The binder covers a patch of a bacterial heavy metal transporter where two helices meet a cysteine-bearing loop and a glycine-containing loop that leads into a strand. The binder is a helical minibinder of 90 residues.

Target sequence: MSNEGPHTASYLVDGMTCNGCVRSVTAALNRALPDLGVNVSLADGTVTVSGRHTPEQVAAAVEDAGFDYTGPAAG

Starting binder sequence: SPSDAKTLKEMFNILEKMKELLKKVPDGGGVPELLEYIEKLFELAEKLSKEAGEEMKEYINDLEIVVRKRAKNKAIINIIDNFMETILNQ

Computed backbone of the complex, before any changes:
């Protein structure tokens, strides 16, 4: 196991119910975390961020988009 | 197209009225009134050319979902703003 593996973290987001929700959250995350990898999963209700960040940055962006950040995803 | 432009302007105006309503109601409120606006948006989308109408219906469907699910007003407003930007870029 390398301690140099990808820096990836996932977070739970409540209230995303459509592609418009996904676009809003994606836009907010891209503004807050420029140049990082961002993936929003409607089916899982999660956002996944690759690169250096804080959970607080993710929470602020999710709440700014109008959705509920409920913490790190299990894992 | 020029004929689509008038209809898209009417849709934009309805979206503005929806945002004004959302500023006056609590989160999860105003659902019957918002759904009346959504019905008008669908009627307008039917007047558009086929490609424009189908694109607009995708945005209207997303808006209907979040209204029926009683999303927070901020979330609905952000989705409306994205919809309005799509209209302006036509």

All structures and binding effects described here are computed predictions, not laboratory measurements. Each variant is compared with the working design, the best so far, and is carried forward only where stated.

Problem: Binder I79, in helix 4, rests against target G20 and C21. What does I to V at position 79 do?

Solution: The modelled interaction gets weaker. Valine only grazes target G20, C21 and S24, and binder K72 loses its salt bridge to target E63. One carbon shorter, valine probably fills this space less well.

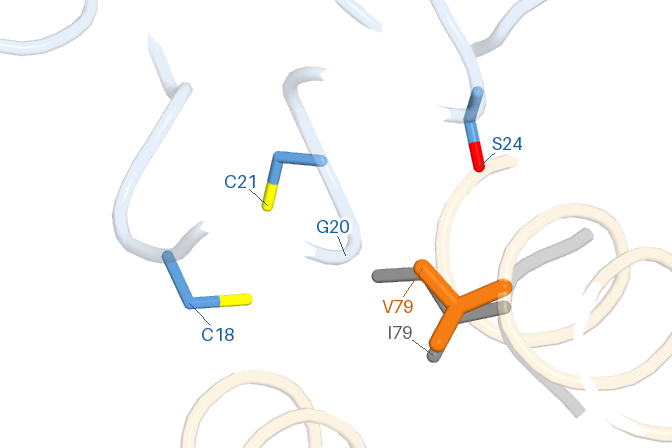
I to V at position 79 beside target C18, G20, C21 and S24, with the old side chain gray, the new one orange and target residues blue. Each close-up shows one of several predicted models, with close polar atoms joined by dashes; the text counts only contacts that most of the models share.

Problem: Binder D62, in helix 3, contacts target C18 and G20, hydrogen-bonds to the G20 backbone and forms a salt bridge with R23. How does D to W at position 62 fare?

Solution: It is predicted to be neutral. Tryptophan lies across target C18, N19, G20 and R23, and its broad ring may compensate for the lost polar bonds. Binder K72 also loses target E63, and binder I79 loses target C21.

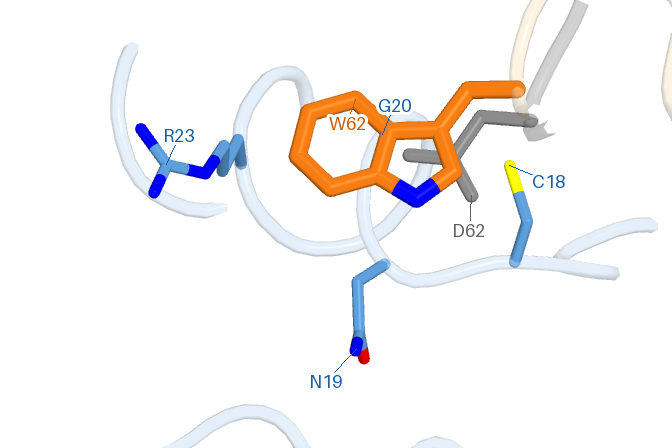
D to W at position 62, with target C18, N19, G20 and R23.

Problem: Binder A75, in helix 4, sits against target G66 and F67. What follows from A to E at position 75?

Solution: The variant underperforms badly in silico, and no reliable binding arrangement emerges. A long, charged side chain probably fits poorly where a methyl group meets the target loop.

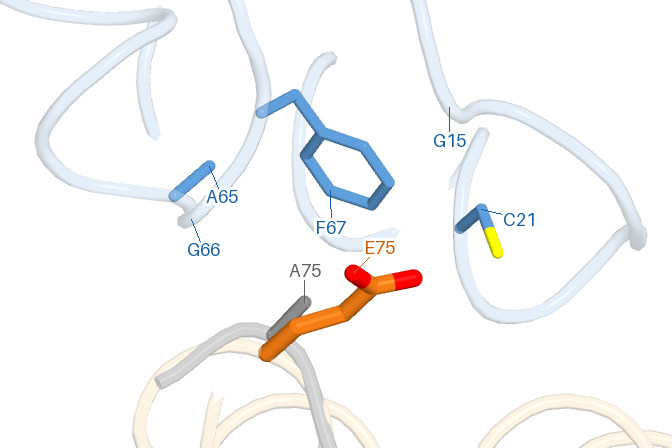
A to E at position 75, with target G15, C21, A65, G66 and F67.

Problem: Binder K74, in helix 4, leans on target D64 and G66. Does K to S at position 74 matter?

Solution: Predicted binding is essentially unchanged. Serine only brushes target A65 and G66, suggesting that lysine's contacts add little.

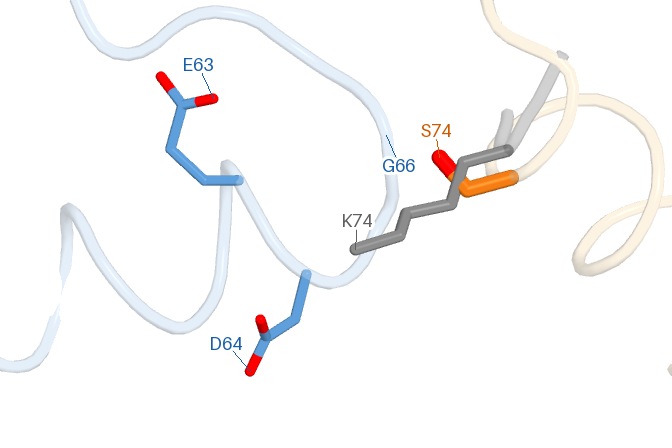
K to S at position 74, with target E63, D64 and G66.

Problem: Binder K72, in the loop between helices 3 and 4, forms salt bridges with target E63 and D68. What about K to R at position 72?

Solution: The modelled interaction gets stronger, and this variant becomes the working design. Arginine keeps the salt bridges, rests on target G66 and hydrogen-bonds to the backbone of G66 and F67. Its flat guanidinium group can donate hydrogen bonds in several directions, which likely lets it engage the acids and the loop together.

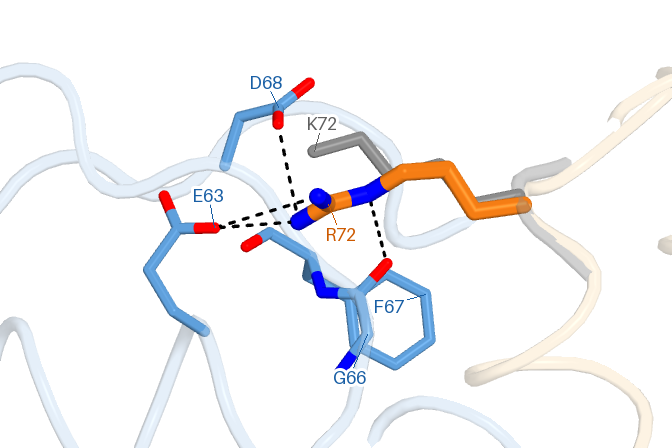
K to R at position 72, with target E63, G66, F67 and D68.

Problem: Binder N82, in helix 4, hydrogen-bonds to target S24. What is the effect of N to V at position 82?

Solution: It is predicted to be beneficial and joins R72 in the working design. Valine merely skims target R23, S24 and A27, but binder D62 gains contact with target N19, and binder N78 with target A65. The benefit may come from closer seating of the surrounding interface.

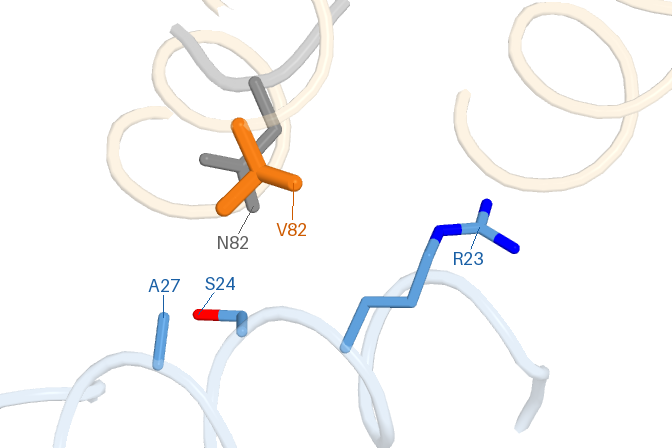
N to V at position 82, with target R23, S24 and A27.

Problem: Binder S3, in helix 1, has no lasting contact with the target. What does S to A at position 3 change?

Solution: The variant performs about equally in silico. Alanine does not engage the target either, which likely explains the tie.

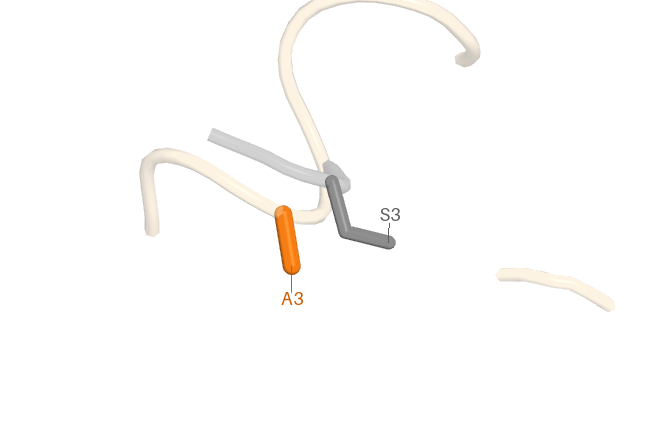
S to A at position 3, with no target residue close enough to draw.

Problem: Binder N78, in helix 4, touches target A65 and hydrogen-bonds to the backbone of D64 and A65. How does N to I at position 78 compare?

Solution: It is expected to hurt considerably. Isoleucine still touches target A65, but its side chain cannot hydrogen-bond. Binder Y59 also loses target R23, and binder D62 loses its packing against target N19 and G20. The amide probably anchors the binder to exposed carbonyls at the end of the target helix.

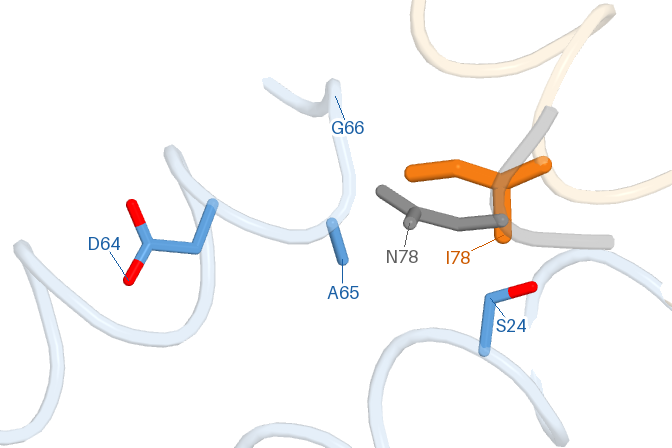
N to I at position 78, with target S24, D64, A65 and G66.

Problem: Binder I79 lies against target G20 and C21. What happens with I to E at position 79?

Solution: The modelled interaction gets much weaker, with no dependable placement of the binder. Burying a carboxylate on this uncharged patch is probably costly. Together with valine, this suggests a need for a nonpolar side chain of sufficient size.

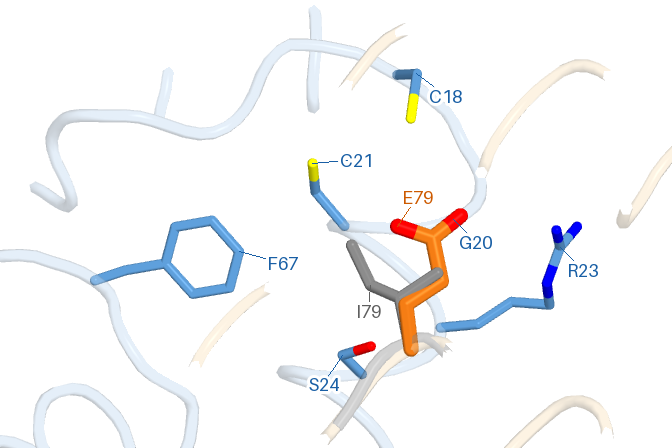
I to E at position 79, with target C18, G20, C21, R23, S24 and F67.

Problem: Binder D81, in helix 4, makes no persistent target contact. Does D to N at position 81 shift anything?

Solution: The substitution is predicted to be neutral. Asparagine also stays clear of the target, so the charge here seems unimportant.

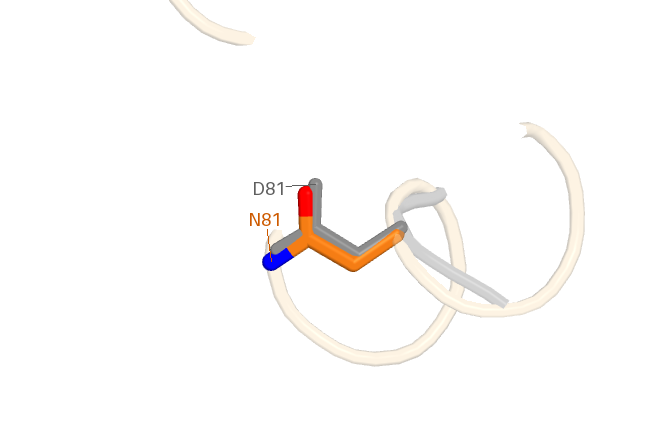
D to N at position 81, with no target residue near enough to show.

Problem: Binder D62 now touches target C18, N19 and G20, while bonding to the G20 backbone and R23. What does D to L at position 62 do?

Solution: It is predicted to be strongly deleterious, and the complex has no trustworthy geometry. Leucine cannot make aspartate's polar bonds and presumably lacks the broad surface that let tryptophan compensate in the starting design.

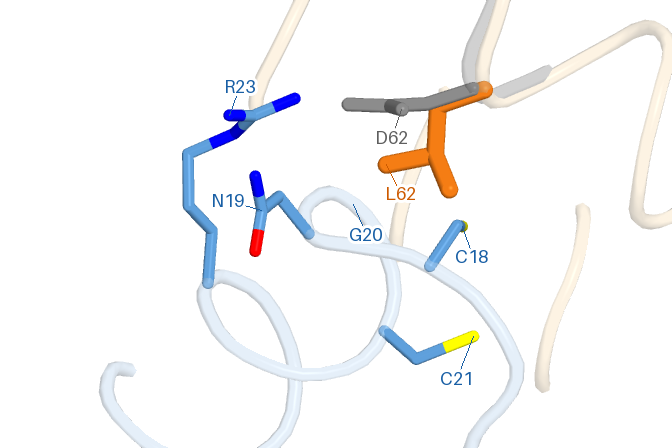
D to L at position 62, overlaid on the earlier design's pose, with target C18, N19, G20, C21 and R23.

Problem: Binder R72 pairs with target E63 and D68 and lies along G66 and F67. What comes of R to A at position 72?

Solution: The variant underperforms in silico. Alanine makes only glancing contact with target G66. Losing both the salt bridges and the reach along the loop is the likely cause.

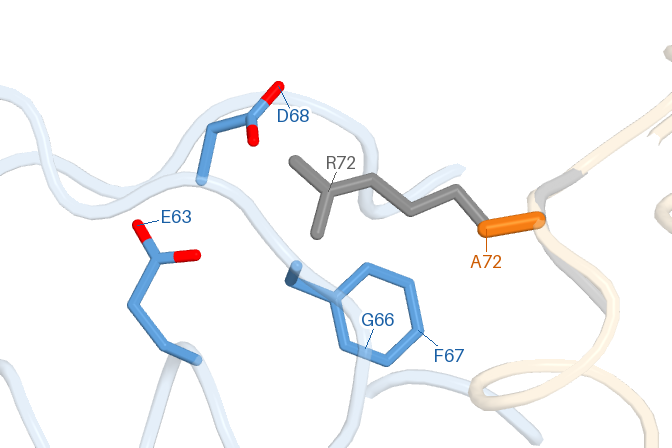
R to A at position 72, with target E63, G66, F67 and D68.

Problem: Binder D62 meets target C18 through G20 and pairs with R23. How does D to T at position 62 fare?

Solution: The modelled interaction gets far weaker, and the binder's position becomes uncertain. Threonine can hydrogen-bond, but it is short and uncharged, so polarity alone appears insufficient.

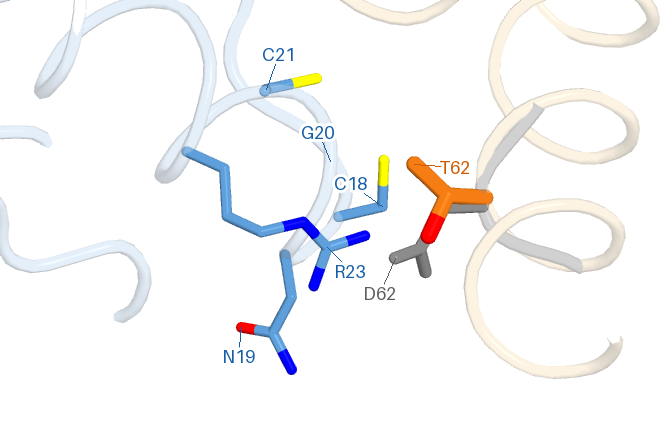
D to T at position 62, overlaid on the earlier design's pose, with target C18, N19, G20, C21 and R23.

Problem: Binder R72 contacts target E63, G66, F67 and D68. What does R to K at position 72 do with V82 in place?

Solution: It is expected to hurt severely, and no convincing complex is predicted. The direction agrees with the earlier preference for arginine, but the contacts do not explain the size: lysine formed salt bridges in the starting design, and alanine costs less. The effect may depend on V82 or reflect uncertainty in the prediction.

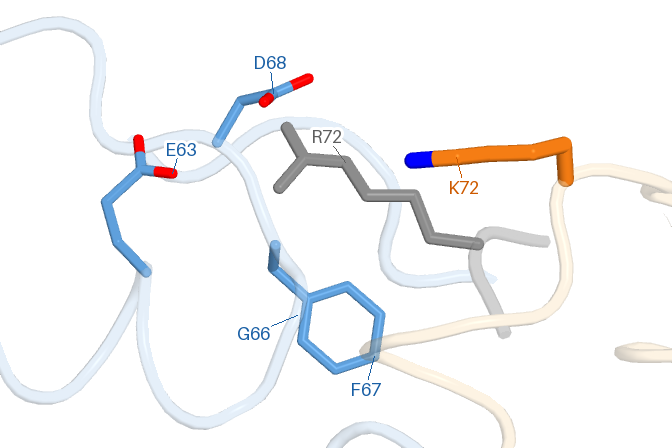
R to K at position 72, overlaid on the earlier design's pose, with target E63, G66, F67 and D68.

Problem: Binder Y37, in helix 2, has no stable contact with the target. What about Y to K at position 37?

Solution: The modelled interaction stays about the same. Lysine makes no stable contact either, so the target is probably indifferent to this position.

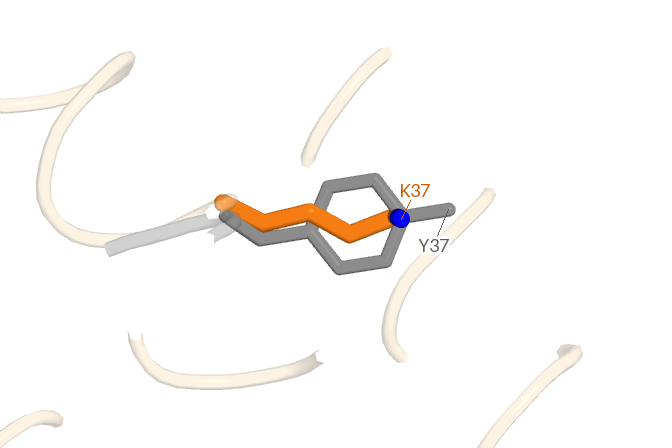
Y to K at position 37, with no target residue within drawing range.

Problem: Binder D62 rests on target C18, N19 and G20 and bonds to the G20 backbone and R23. What follows from D to G at position 62?

Solution: The substitution is predicted to be highly deleterious, leaving the binding mode unresolved. Glycine offers neither aspartate's charge nor tryptophan's surface, and it may also loosen helix 3.

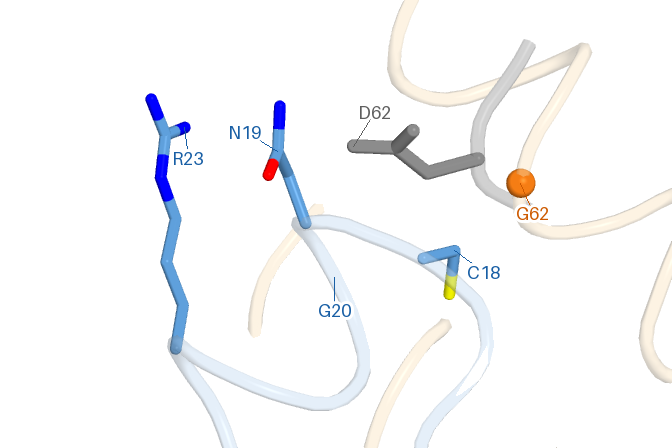
D to G at position 62, with target C18, N19, G20 and R23.

Problem: Binder K74 touches target D64 and G66. What is the effect of K to H at position 74?

Solution: It is expected to hurt. Histidine hydrogen-bonds to the backbone of target D64 but loses lysine's packing. Since serine gave up that packing without a predicted penalty in the starting design, the contacts offer no clear explanation. The rigid ring may simply fit awkwardly.

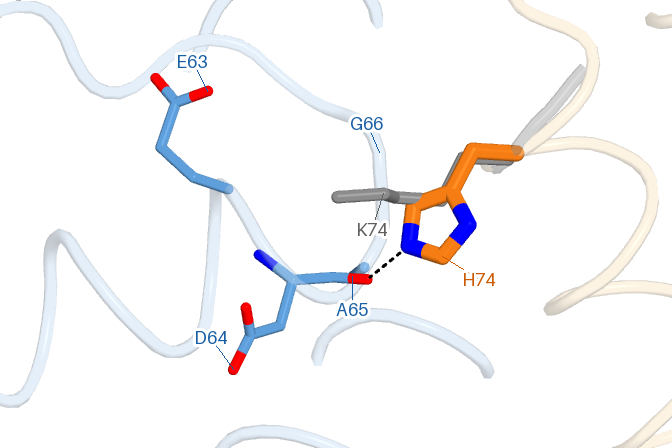
K to H at position 74, with target E63, D64, A65 and G66.

Problem: Binder A75 nestles against target G66 and F67. How does A to K at position 75 compare?

Solution: The variant underperforms by a wide margin in silico. Lysine keeps those contacts and hydrogen-bonds to the backbone of target G15, but binder R72 loses its salt bridge to target E63 and its contact with G66. With both charges disfavored at position 75, bulk is a plausible culprit, though burying either charge could also contribute.

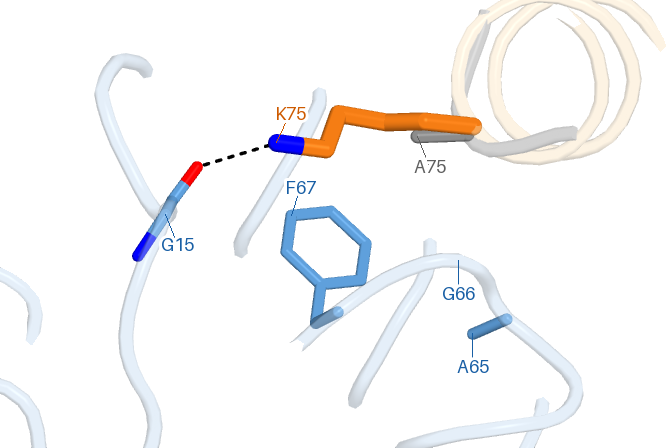
A to K at position 75, with target G15, A65, G66 and F67.

The best design overall carries K to R at position 72 and N to V at position 82. It far outperforms the starting design in silico, and its interface is predicted with confidence.

Final binder sequence: SPSDAKTLKEMFNILEKMKELLKKVPDGGGVPELLEYIEKLFELAEKLSKEAGEEMKEYINDLEIVVRKRARNKAIINIIDVFMETILNQ

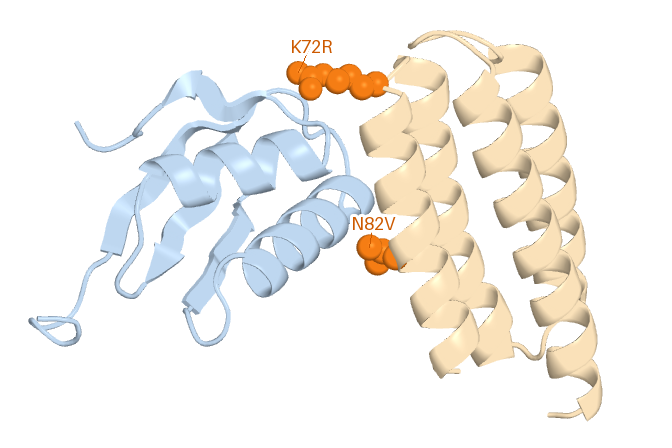
The whole final complex, with the target pale blue, the binder pale orange and the side chains that differ from the start as orange spheres.

Along the target's E63 to D68 stretch, the predictions favor arginine at binder position 72 to pair with the acids, a small alanine at 75 against G66 and F67, and asparagine at 78 to bond with the backbone of D64 and A65. Near the target's cysteines, they favor isoleucine at binder position 79 against G20 and C21, and aspartate at 62 to engage the G20 backbone and R23, with tryptophan a tolerated alternative in the starting design. At position 82, valine is preferred to asparagine despite little direct contact.

Binder Y59, I65 and K69 complete the interface against target R23, C18 and T17, respectively, but remain untested. Binder positions 3, 37 and 81 accept the substitutions tried, and 74 accepts serine. The predictions argue against leucine, threonine or glycine at 62, lysine or alanine at 72, histidine at 74, long charged side chains at 75, isoleucine in place of the amide at 78, and a smaller or acidic side chain at 79.